The target is subunit Rpo11 of DNA-directed RNA polymerase from Methanomicrobiaceae, possibly one domain of it: MEIKILELNPDSVKILFVGESHTYMNALTQEILTDPRVDVASYNPQLHFTDPELYVSTKDGVDPIAVIIDAARRISADCAELLDAIAKS

The starting binder is an antibody Fv: VH: QVQLVQSGAEVKKPGASVKVSCKASGYDSIFSYYNWVRQAPGQGLEWMGNIFFGLDYTNYNEKFKNRVTMTRDTSTSTVYMELSSLRSEDTAVYYCARNDAYYFEYWGQGTLVTVSS VL: DIVMTQSPDSLAVSLGERATINCKSSQSLSSSDGTYNFLTWYQQKPGQPPKLLIYWAFTRASGVPDRFSGSGSGTDFTLTISSLQAEDVAVYYCQNYKGSSRTFGGGTKVEIK

The site combines target strands (I3, I5 to N9, I15), a helix (I65, A66, I69, D70, R73) and loops (P10, R37, D60 to D63). VH faces mainly the strands and helix, and VL the loops. Binder residues are marked VH or VL, and numbering runs sequentially along each chain rather than by an antibody scheme. All structures and binding effects here come from computed models of the complex, not from measurements.

Each step edits the parent sequence, meaning the best design so far.

What does VH G54I/A101I do? Both original residues are small and only graze the target, VH G54 at I5 and VH A101 at A66, I69 and R73.

Result: Predicted affinity is far lower, and the parent sequence stays. The variant cannot be placed reliably on the target, so its contacts are unknown. A branched isoleucine may be too bulky at one or both positions, or CDR-H2 may need the flexibility of glycine.

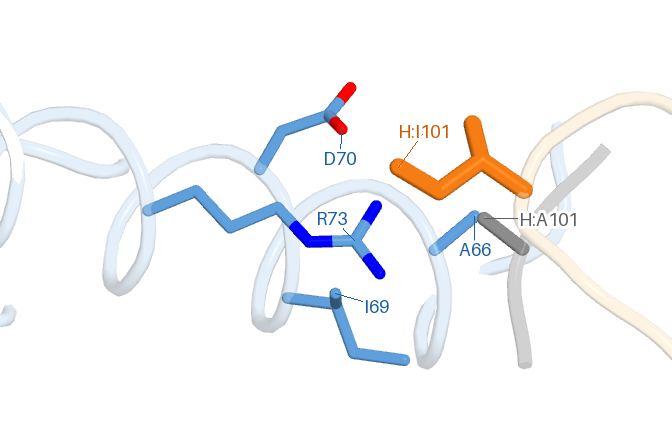
VH A101I is laid onto the parent pose near target A66, I69 and R73, with the old side chain gray, the new one orange and target residues blue. The close-ups each come from a single predicted structure, whose polar contacts are dashed; the text counts only contacts that most of the models share.

How does VH Y102M fare? This CDR-H3 tyrosine hydrogen-bonds to target R37 and D70 and rests against both, as well as A66.

Result: The edit gives much lower predicted affinity and is dropped. No dependable binding arrangement emerges. Methionine is hydrophobic but has neither a ring nor a hydroxyl, so it probably cannot link the two charged target residues as tyrosine does.

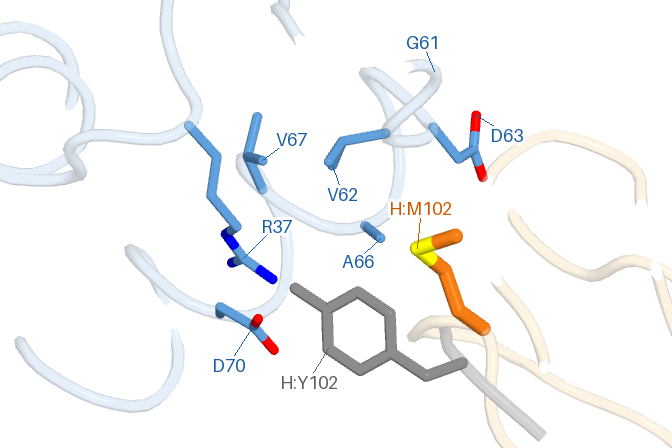
VH Y102M is shown with target residues including R37, A66 and D70.

What follows from VH F52W/Y57E? In CDR-H2, VH F52 sits against target I5, L8 and I65, while VH Y57 lies along L8 and N9.

Result: Predicted affinity is far lower, so neither edit is kept. The model leaves the binder's position uncertain. Tryptophan may overfill the hydrophobic patch, and glutamate puts a charge where a ring covered target L8, not far from the acidic E7. Either could be responsible.

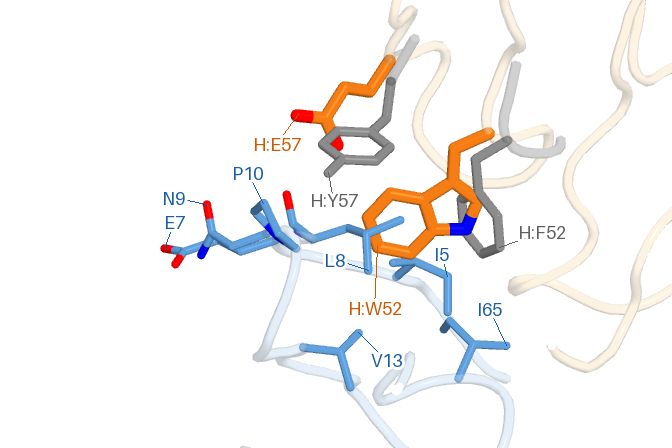
VH F52W/Y57E is overlaid on the parent pose beside target I5, E7, L8, N9 and I65.

What happens with VH Y33F? The tyrosine, in CDR-H1, touches target L8, D63 and I65 and forms a hydrogen bond with D63.

Result: The variant has far lower predicted affinity and is set aside. It yields no trustworthy complex to inspect. Because phenylalanine differs only by the missing hydroxyl, the hydrogen bond to target D63 is likely an important anchor.

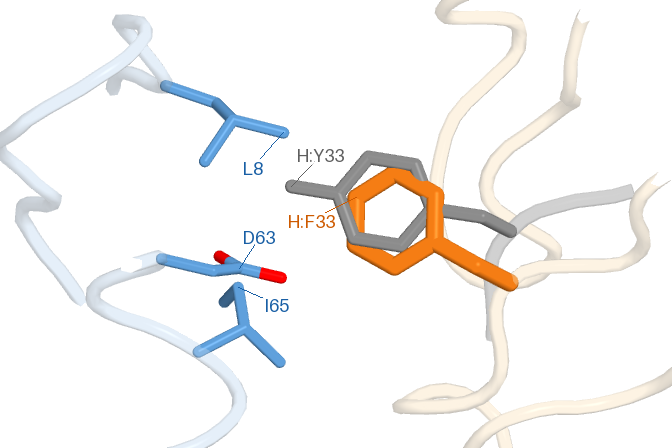
VH Y33F appears with target L8, D63 and I65.

How does VH A101D combine with VL D33S? VH A101 lies at the edge of contact with target A66, I69 and R73, and VL D33, in CDR-L1, brushes target D60.

Result: Together they leave predicted affinity much lower, and the parent sequence stands. The new contacts cannot be read with confidence. An aspartate at VH 101 could in principle pair with target R73, but burying it near hydrophobic residues and target D70 may cost more. The VL edit's share is unknown.

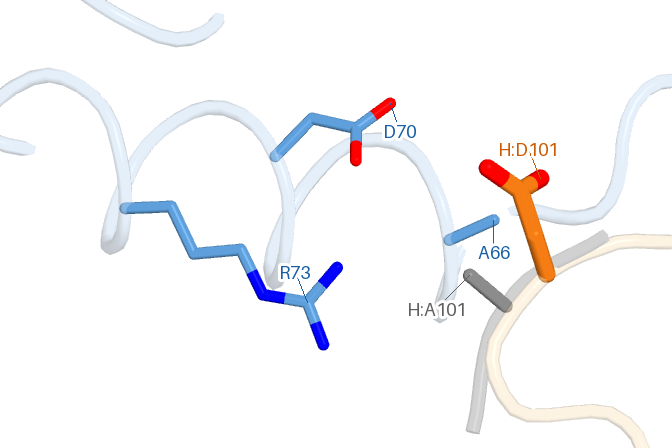
VH A101D is drawn beside target A66, D70 and R73.

What about VH Y33N? A short amide replaces the tyrosine that hydrogen-bonds to target D63 and leans on L8 and I65.

Result: Predicted affinity is far lower, and the edit is discarded. The binder finds no clear placement. Asparagine can donate a hydrogen bond, but it probably falls short of target D63 and covers less of the hydrophobic surface.

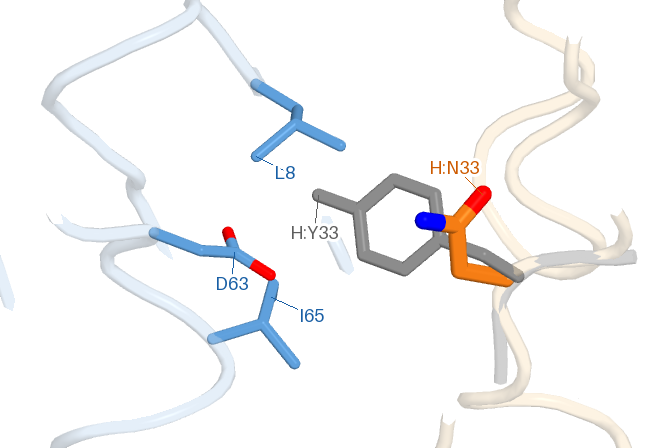
VH Y33N is superimposed on the parent pose with target L8, D63 and I65.

What does VL S32Q/W56D change? VL S32, in CDR-L1, hydrogen-bonds to target D60 through both backbone and side chain. VL W56, in CDR-L2, only skims target R37.

Result: Predicted affinity is higher, and both edits enter the parent sequence. VL Q32 retains just the backbone bond to target D60, VL D56 has no steady partner, and neighbouring VL S31 loses its contact with D60. These contacts do not explain the gain. Trading a little-used tryptophan for a negative charge near target R37 might help, but neither edit is tested alone.

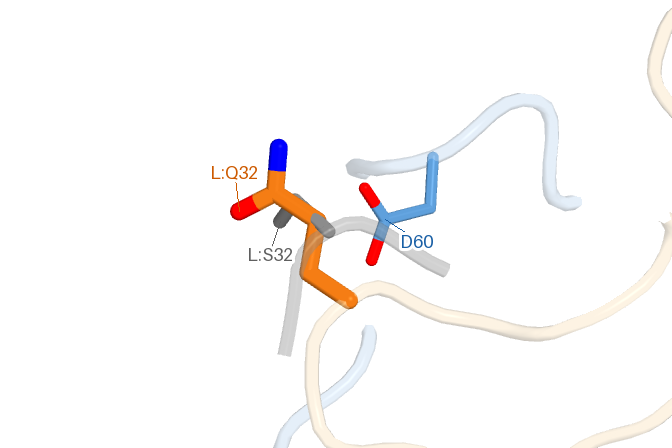
VL S32Q is shown next to target D60.

How does VL S100T fare? This CDR-L3 serine makes only glancing contact with target P10.

Result: Threonine brings higher predicted affinity and is carried forward. VL T100 now rests against target P10. Its extra methyl group probably fills a small gap beside the nonpolar proline ring, while the hydroxyl is preserved.

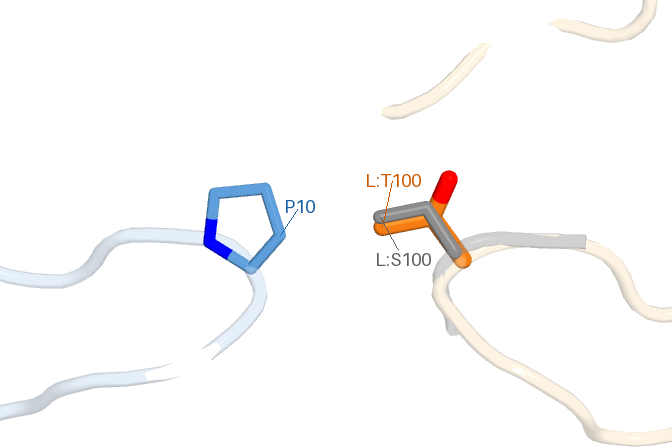
VL S100T appears beside target P10.

What comes of VH F52Y/Y102N? VH F52 covers target I5, L8 and I65. In the current parent sequence, VH Y102 hydrogen-bonds to target R37 and D70 and lies against A66 and D70.

Result: The pair is rejected, with far lower predicted affinity. No reliable pose is found. The added hydroxyl at VH 52 may be unwelcome among hydrophobic side chains, and asparagine at VH 102 is probably too short to span target R37 and D70. The earlier methionine result suggests that losing this tyrosine could be enough.

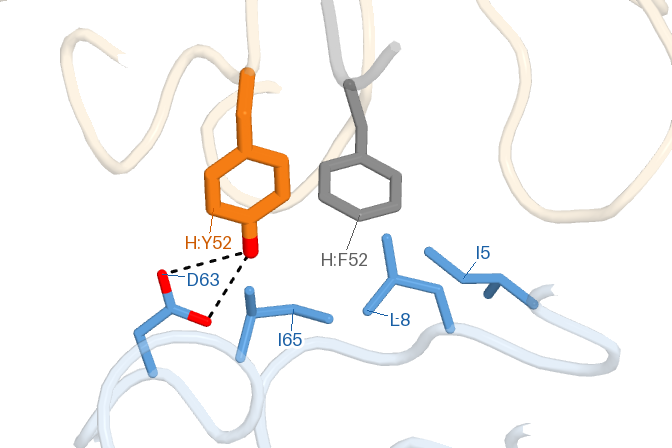
VH F52Y is drawn with target I5, L8, D63 and I65.

What happens when VH D100V joins VL F38I? VH D100, in CDR-H3, lightly contacts target I65, I69 and R73. VL F38, in CDR-L1, lies across target D60, G61 and V62.

Result: Predicted affinity is lower, and the parent sequence is retained. VH V100 settles against target I69, but VL I38 only grazes D60 and G61, and VH A101 loses the contact it has with A66 in the parent. Losing the ring's broad cover of the target loop plausibly outweighs whatever valine adds.

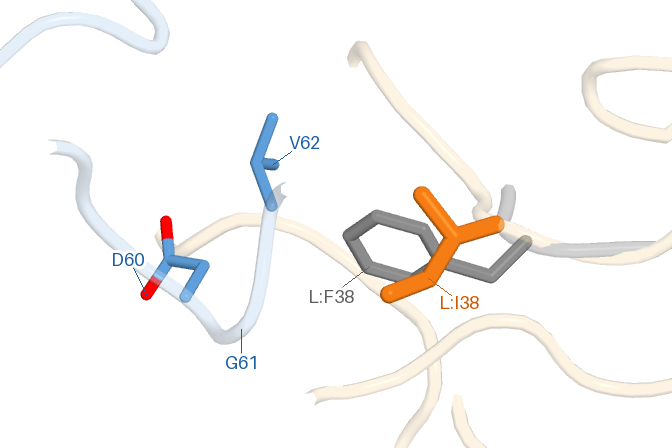
VL F38I is shown with target D60, G61 and V62.

How does VH Y33F do alongside VL Y36L? VH Y33 hydrogen-bonds to target D63 and touches I65. VL Y36, in CDR-L1, now hydrogen-bonds to target R37 and presses against R37 and V62.

Result: Much lower predicted affinity rules this pair out. The modelled complex is too uncertain to give contacts. Each edit removes a hydroxyl that bonds to a charged target residue, but VH Y33F was already costly alone, so little can be concluded about VL Y36L.

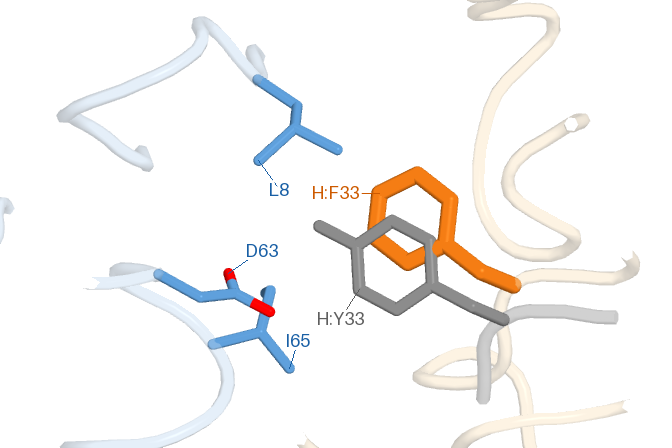
VH Y33F is pictured among target L8, D63 and I65.

What is the effect of VH Y33M with VL G99A? VH Y33 engages target D63 and I65, while VL G99, in CDR-L3, shares a backbone-to-backbone hydrogen bond with target G61.

Result: Predicted affinity is far lower, and neither edit survives. The binder has no well-defined position. Methionine, like phenylalanine, cannot reproduce the hydroxyl's bond to target D63. Alanine might also crowd the close backbone approach to target G61, though that is not isolated here.

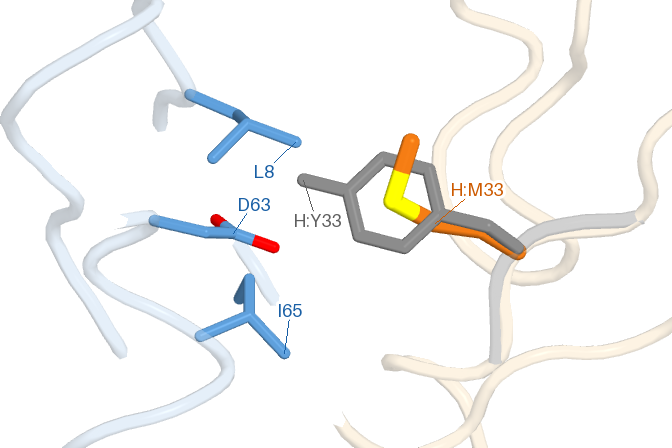
VH Y33M is laid onto the parent pose near target L8, D63 and I65.

What does VL F38I do by itself? The phenylalanine spans target D60, G61 and V62, and this time VH D100 is unchanged.

Result: Alone, the edit gives far lower predicted affinity and is not kept. VL I38 retains only a faint contact with target D60. Elsewhere, VH I30 loses target I3, VH Y33 loses I65, and VH Y102 loses its hydrogen bond to R37. In exchange, VH Y102 reaches target V62 and VL D56 forms a salt bridge with R37. The ring therefore seems to help seat the whole Fv. The loss is milder when VH D100V is present, which suggests that valine partly compensates.

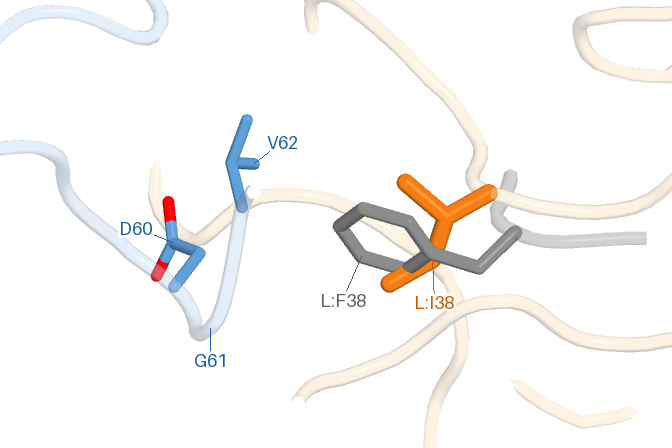
VL F38I appears beside target D60, G61 and V62.

How does VH F52M fare? A flexible side chain replaces the ring that meets target I5, L8 and I65.

Result: With methionine, predicted affinity is much lower, so phenylalanine stays. No convincing pose is obtained. Hydrophobic character alone seems insufficient, and this patch probably suits the flat, rigid shape of a phenyl ring.

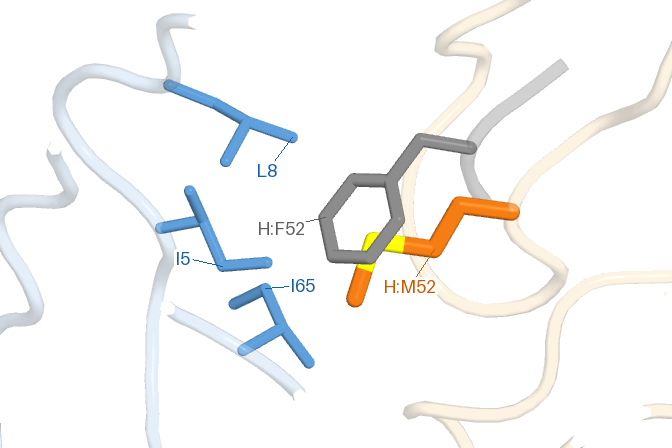
VH F52M is drawn with target I5, L8 and I65.

What follows from VH D100R with VL G99N? VH D100 sits near target I65, I69 and R73, and the VL G99 backbone hydrogen-bonds to that of target G61.

Result: Predicted affinity is far lower, leaving the parent sequence in place. The variant's contacts cannot be established. Arginine may be repelled by target R73 or simply be too large, and asparagine may disturb a backbone fit that suits glycine. The two effects cannot be separated.

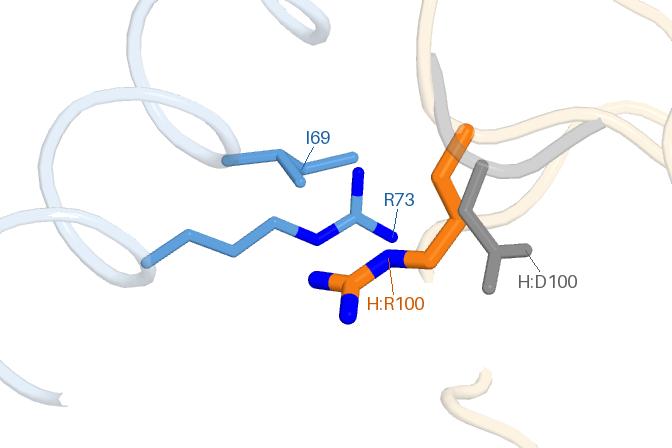
VH D100R is overlaid on the parent pose beside target I69 and R73.

Which design is best overall? It keeps the starting VH and carries VL S32Q/W56D/S100T. Its predicted affinity is far higher than that of the start, and its modelled interface is moderately confident.

Its sequence is: VH: QVQLVQSGAEVKKPGASVKVSCKASGYDSIFSYYNWVRQAPGQGLEWMGNIFFGLDYTNYNEKFKNRVTMTRDTSTSTVYMELSSLRSEDTAVYYCARNDAYYFEYWGQGTLVTVSS VL: DIVMTQSPDSLAVSLGERATINCKSSQSLSSQDGTYNFLTWYQQKPGQPPKLLIYDAFTRASGVPDRFSGSGSGTDFTLTISSLQAEDVAVYYCQNYKGTSRTFGGGTKVEIK

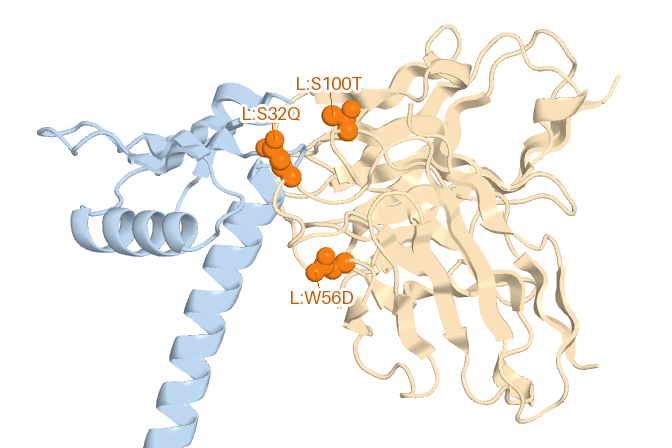
The whole final complex shows the target in pale blue and the binder in pale orange, with the VL S32Q/W56D/S100T side chains as orange spheres.

What does this target want from a binder? The predictions favor hydrophobic cover over its strands and adjoining helix, held in place by tyrosines that reach charged residues. Phenylalanine is preferred at VH 52, against target I5, L8 and I65. VH I30, F31, L55 and Y57 extend that cover, although none is tested alone. Tyrosine is favored at VH 33, bonding to target D63, and at VH 102, bonding to R37 and D70.

Along the target loop from D60 to V62, the models favor an aromatic ring at VL 38. They also retain backbone bonds from VL Q32 and G99, and a bond from VL Y36 to target R37, though the need for those particular residues is less certain. The predicted gains come at lightly engaged VL positions and their surroundings: threonine at VL 100 against target P10, and VL Q32 and D56 as a pair.

The predictions argue against removing the hydroxyl at VH 33, or exchanging the rings at VH 33, VH 52, VH 102 and VL 38 for nonaromatic side chains. On the weaker evidence of paired edits, they also discourage bulk or charge at VH 101, arginine at VH 100, and replacing the glycines at VH 54 and VL 99.